# Varying a minibinder against a helix-turn-helix DNA binding domain protein

The surface covered by this binder consisted of a helical stretch and an adjoining loop, where leucines, valines and an isoleucine lay among acidic and basic side chains. It belonged to a helix-turn-helix DNA binding domain protein, and the binder was a helical miniprotein of 67 residues.

Target sequence: MSTYHYLECSCHNPPLTSDEEVEQHRGTETLEKVRELVRRRDVILPLVRAELVDYPDDRYLRNALTFLNDHEHCVIGLVTEYGERESIR

Starting binder: MSQREREEALRRELRKMNVDELMRVIRELFPDMRDIARQLVNRPKTEEKRKRFLIRLIIALERLANQ

Here is the predicted structure of the unmutated complex.
Amino acid sequence: MSTYHYLECSCHNPPLTSDEEVEQHRGTETLEKVRELVRRRDVILPLVRAELVDYPDDRYLRNALTFLNDHEHCVIGLVTEYGERESIR
Amino acid sequence: MSQREREEALRRELRKMNVDELMRVIRELFPDMRDIARQLVNRPKTEEKRKRFLIRLIIALERLANQ
Repeated sequence: MSTYHYLECSCHNPPLTSDEEVEQHRGTETLEKVRELVRRRDVILPLVRAELVDYPDDRYLRNALTFLNDHEHCVIGLVTEYGERESIR
Repeated sequence: MSQREREEALRRELRKMNVDELMRVIRELFPDMRDIARQLVNRPKTEEKRKRFLIRLIIALERLANQ
């Protein structure tokens, strides 16, 4: 059974949701990688920009990086297609 | 020893390592970052750039861990 997960930015009212999902199942390793990427974005994003790294092959990680690059300094969370929300700490 | 001196000593040790050894440092010290680092390390085109990326990443993560 699939459950689409998206990133959301709370700097907007209403919050802005990513265009592409960052996972389509609950409780996956990919979803935990996305959480850790958000937690460490202040390290990762400058390095990605400075090294001119192409997007990764993993589409969910790619979608997450794309959204975070435009929302670096925002409060970021996860939201499911059913509206279930989670703060990322 | 100051934080700057510790970082410079760490940087000197990391420069001696190849990409595989640097990935092991990440696996041992920052295991949650291993898969992300693996996805990103092959995007730079040269061994030198891959090492530079990983060294910068390790130093930045170590700095945060010492806050």

All structures and binding outcomes here came from computation, and none was measured. Each mutant was compared with the reference, meaning the best design up to that point, which at first was the starting binder.

1. Leu57Ile, in the binder's fourth helix, was disfavored by the calculation. Isoleucine branches closer to the backbone and generally suits helices less well. Neither this mutant nor the starting binder could be placed reliably on the target, so no contact could explain the result.

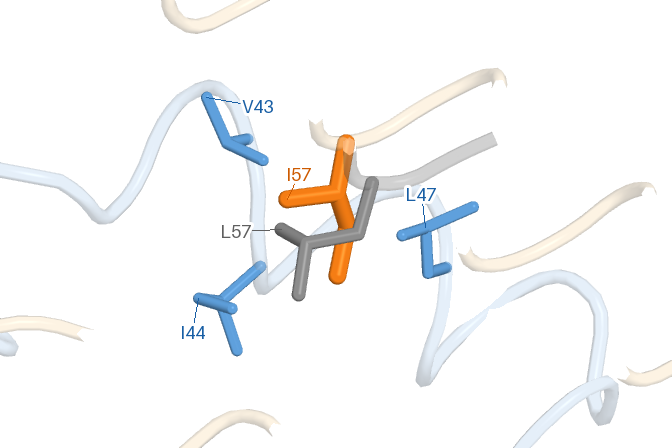
Binder mutation Leu57Ile, with the old side chain in gray, the new one in orange, and target Val43, Ile44 and Leu47 in blue. Here and below, any dashes link polar atoms that lie close in one sampled model; the text follows the consensus of the predictions, so the two can differ.

2. Ile36Tyr, in the third helix, was expected to hurt. A compact hydrophobic side chain became a larger aromatic one, but the binding geometry was too uncertain to show whether size mattered.

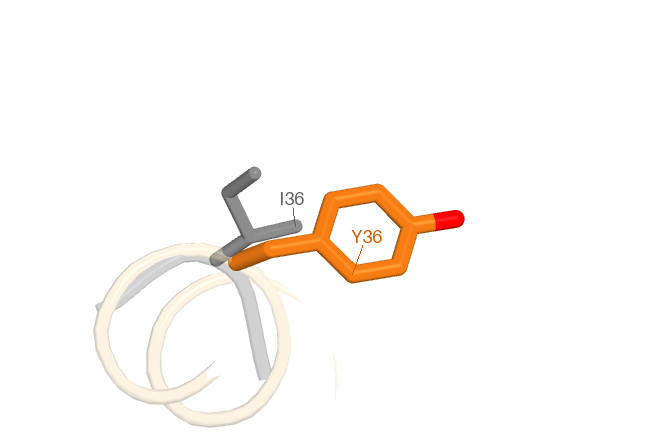
Ile36Tyr, with the old binder overlaid on the new pose and no target residue close enough to draw.

3. The calculation disfavored Ile36Asn + Leu64Val, in the third and fourth helices. Both mutations reduced hydrophobic surface, although their effects could not be separated and the interface remained unresolved.

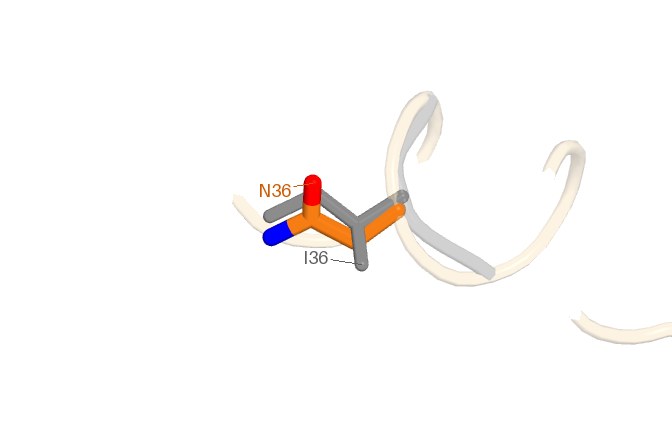
Ile36Asn, with the old binder superimposed on the new pose and no target residue in drawing range.

4. Gln39Asn, in the third helix, left the prediction about the same. It kept the amide on a shorter side chain, produced no dependable pose and was not retained.

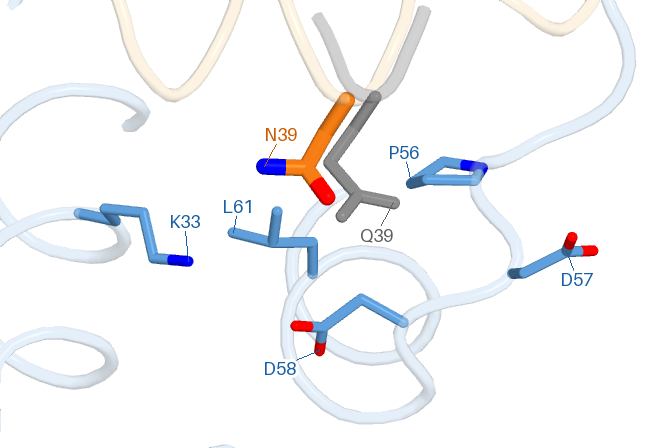
Gln39Asn with target Lys33, Pro56, Asp57, Asp58 and Leu61.

5. Leu57Asn was expected to hurt. Leucine had now outranked both a hydrophobic and a polar replacement, perhaps because it supports a helix better than either. There were still no trustworthy contacts to compare.

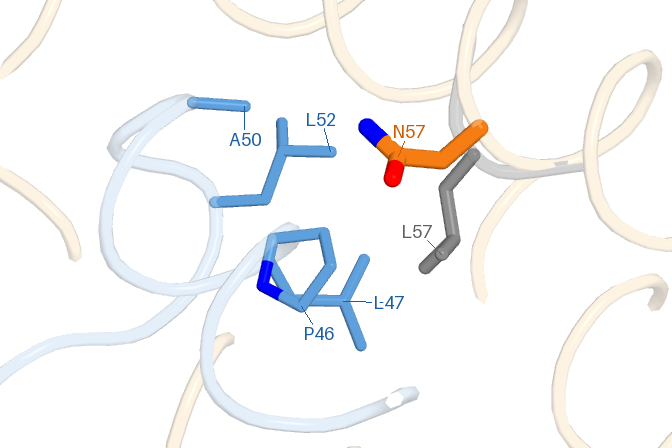
Leu57Asn with target Pro46, Leu47, Ala50 and Leu52, the old binder overlaid on the new pose.

6. Arg52Val + Arg56Pro was disfavored. The fourth helix lost two positive charges and gained a proline, which interrupts helical hydrogen bonding. With the pose unsettled, either mutation could have been responsible.

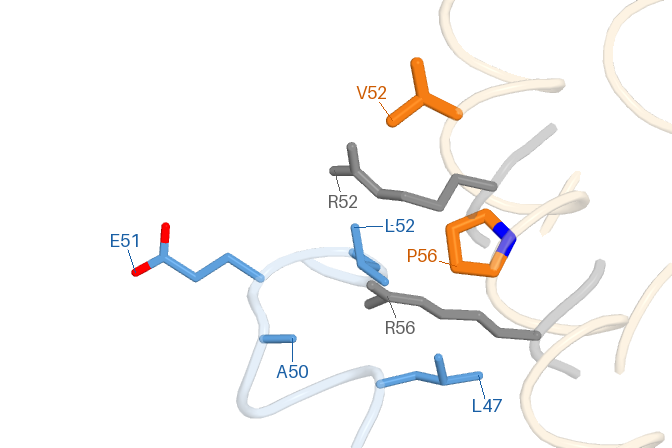
Arg52Val + Arg56Pro with target Leu47, Ala50, Glu51 and Leu52.

7. Phe53Met, also in the fourth helix, was expected to hurt. A flexible chain replaced a rigid aromatic ring, but the model offered no reliable interface to explain the loss.

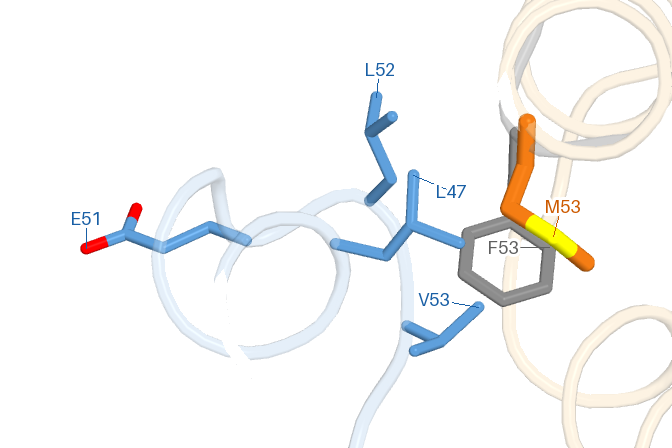
Phe53Met with target Leu47, Glu51, Leu52 and Val53.

8. The calculation disfavored Leu61Pro. Proline may have distorted the fourth helix, an inference from general chemistry, since the binder's placement stayed uncertain.

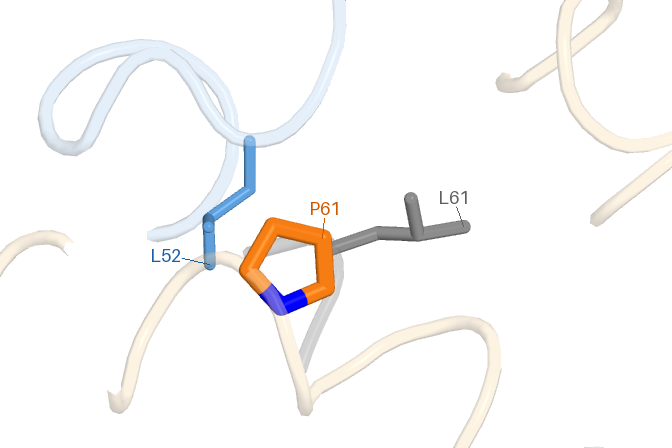
Leu61Pro with target Leu52, the old binder laid over the new pose.

9. Phe53Ile + Leu61Val was disfavored, leaving the starting binder as the reference. Both mutations put smaller, beta-branched side chains into the fourth helix, and no convincing pose emerged.

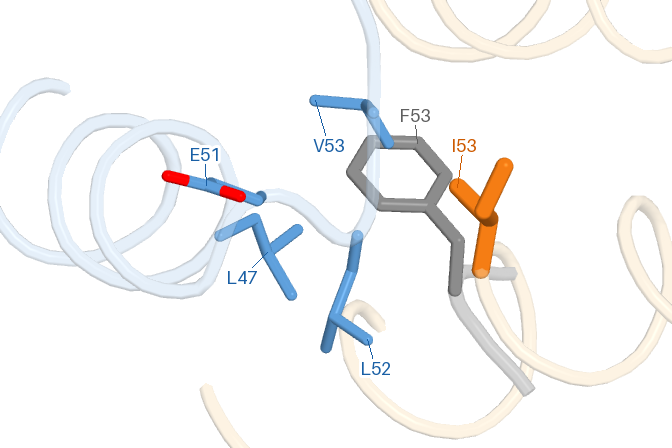
Phe53Ile with target Leu47, Glu51, Leu52 and Val53.

10. Arg43Tyr + Ala60Gly was strongly favored and became the reference. The binder now had a well-defined pose. Its Tyr43, in the third helix, rested against target Leu52 and Pro56 and hydrogen-bonded to the backbone of target Asp57. Its Gly60, in the fourth helix, just grazed target Val43. Tyrosine may have anchored the target loop, or losing alanine's methyl group may have let the helix approach more closely, but neither mutation was tested alone.

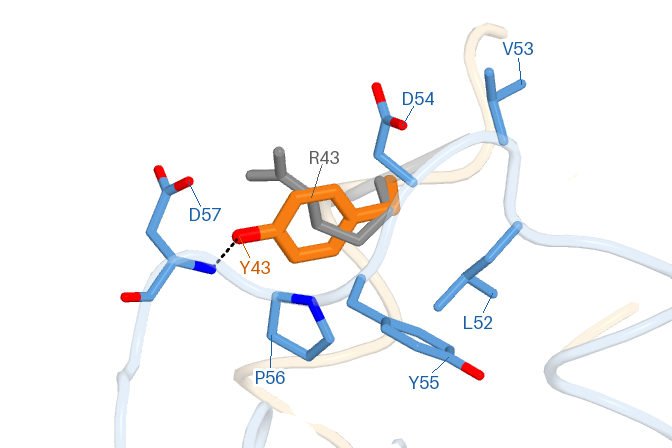
Arg43Tyr with the target stretch from Leu52 to Asp57.

11. Tyr43Lys was expected to help and was carried forward alongside Gly60. In place of tyrosine's contacts, lysine lay along target Val53 and Asp54 and formed a salt bridge with target Asp57. A slender chain with a positive tip plausibly suited this acidic loop. The original arginine was also positive, but it had only been paired with binder Ala60, so it offered no clean comparison.

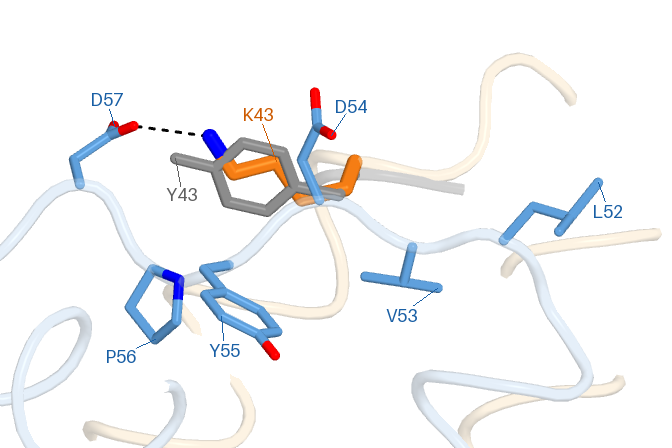
Tyr43Lys with target Leu52 through Asp57.

12. The calculation favored Pro44Ile, in the loop after the binder's third helix, and it joined the reference. Proline had touched target Val53, whereas isoleucine met target Leu52, and binder Lys43 gained a contact with target Tyr55. A larger hydrophobic side chain or a freer backbone may have improved the fit of both neighbors.

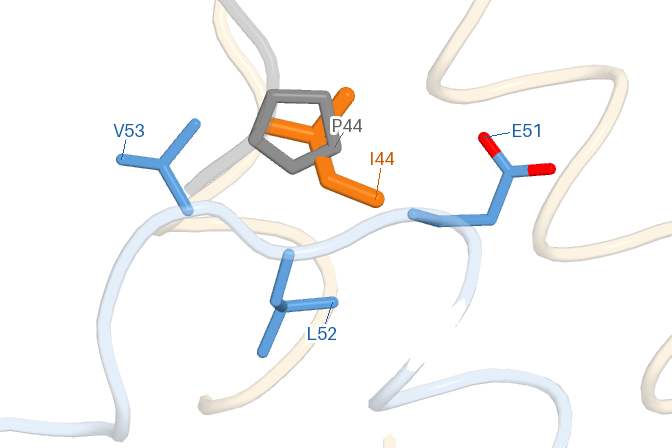
Pro44Ile with target Glu51, Leu52 and Val53.

13. Phe30Glu, in a binder loop, made essentially no predicted difference and was not kept. Phenylalanine had only brushed target Arg40. Glutamate formed a salt bridge with it but also sat near the negative charge of target Glu36, so attraction and repulsion may have canceled. Elsewhere, gains such as binder Asp35 against target Lys33 came with losses such as binder Gln39 against target Leu61.

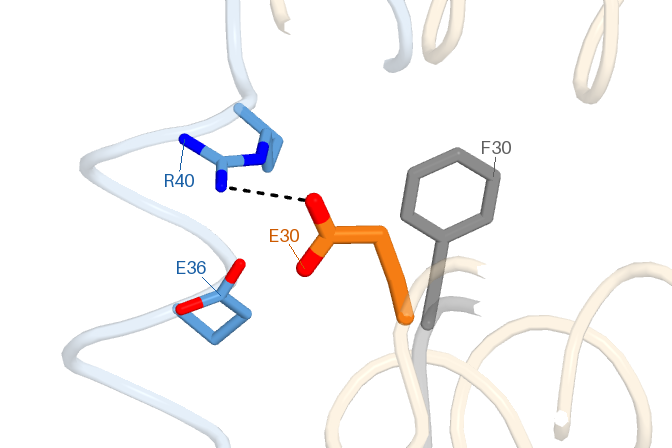
Phe30Glu with target Glu36 and Arg40.

14. Leu40Lys + Ile44Tyr + Phe53Tyr was expected to hurt badly, and the binder adopted a different pose. Binder Leu40, in the third helix, had nestled against target Val48, Leu52 and Pro56, while lysine ran along target Leu52, Val53 and Asp54, forming a salt bridge with the last. Binder Tyr44 made no persistent contact where isoleucine had met target Leu52. Binder Tyr53 still touched that leucine and hydrogen-bonded to its backbone, but lost phenylalanine's contacts with target Leu47 and Glu51. The new polar bonds apparently could not replace the lost hydrophobic packing, though no single mutation could be blamed.

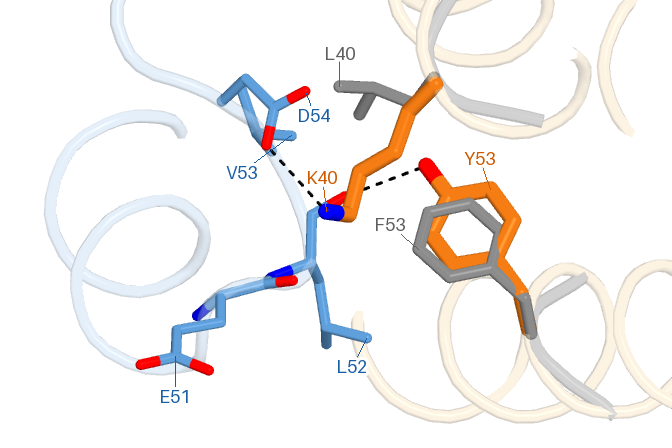
Leu40Lys + Phe53Tyr with target Glu51 through Asp54, the old binder overlaid on the new pose.

15. Leu29Asp + Asp32Gly + Ile59Val was favored, and all three mutations entered the reference. Binder Asp32, in the third helix, had pressed against the like-charged target Glu36, which glycine only skimmed. Binder positions 29 and 59, in the second and fourth helices, had no lasting target contact before or after. Binder Asp35 gained packing against target Lys33, as did binder Leu40 and Ile44 against target Val53, while some contacts with target Leu52 and Leu61 disappeared. Relief of charge repulsion was a plausible cause, but no mutant isolated it.

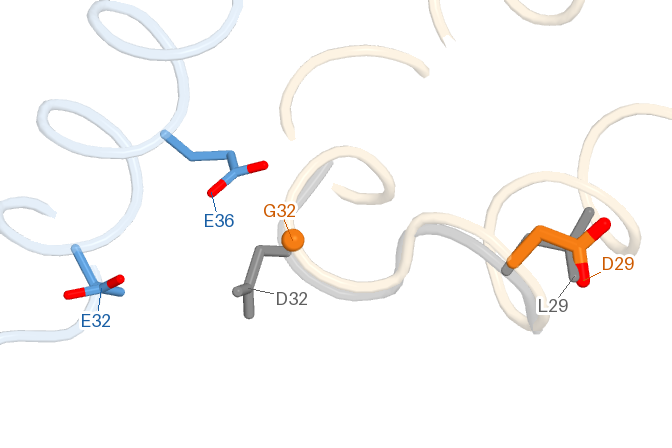
Leu29Asp + Asp32Gly with target Glu32 and Glu36.

16. The calculation strongly disfavored Lys43Tyr, so lysine stayed. It had lain against target Asp54 and Tyr55 and paired with the charge of Asp57. Tyrosine instead touched target Pro56 and Asp57 and hydrogen-bonded to the backbone of Asp57 and Asp58, while binder Gln39 and Leu40 both lost contact with target Pro56. As with mutant 11, the salt bridge and its surrounding packing seemed to be worth more than backbone hydrogen bonds.

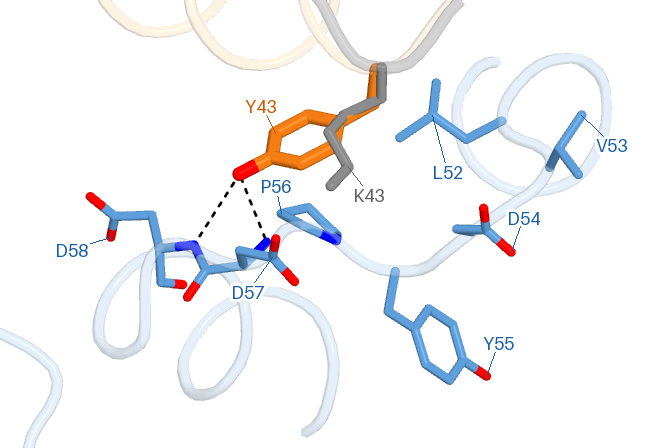
Lys43Tyr with target Leu52 through Asp58.

The best design overall was mutant 15, which differed from the start by Leu29Asp + Asp32Gly + Arg43Lys + Pro44Ile + Ile59Val + Ala60Gly. It was strongly favored over the starting binder, and its interface was predicted with confidence.

Final binder: MSQREREEALRRELRKMNVDELMRVIREDFPGMRDIARQLVNKIKTEEKRKRFLIRLIVGLERLANQ

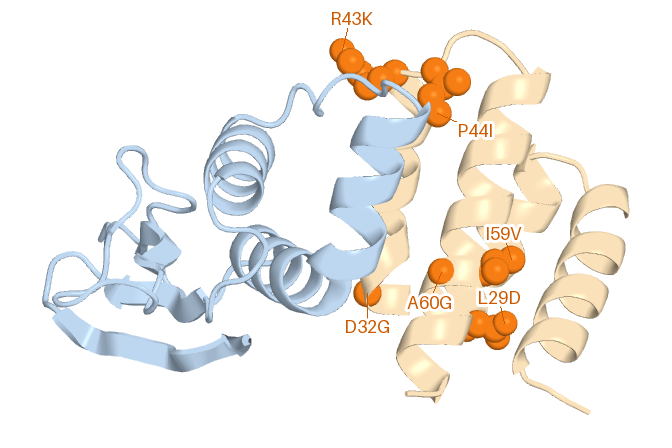
The final complex, with the target in pale blue, the binder in pale orange and side chains that differ from the start as orange spheres.

Against this target, the predictions favored a hydrophobic center with complementary charges around it. In the final model, binder Leu40, Ile44, Phe53 and Leu57 together covered target Leu47, Val48, Val53 and Pro56. Binder Met33, Ile36, Leu61 and Leu64 extended the nonpolar packing across target Lys33, Leu37, Arg40, Val43 and Ile44. Salt bridges joined binder Lys43 to target Asp57, binder Arg52 and Arg56 to target Glu51, and binder Asp35 to target Lys33.

The clearest preferences in the binder were lysine over tyrosine at position 43 and isoleucine over proline at 44. Glycines at 32 and 60 were favored only in combination with other mutations. The calculations argued against prolines in the fourth helix and against shrinking the hydrophobic contact residues or making them polar. More tentatively, they favored keeping acidic side chains away from target Glu36.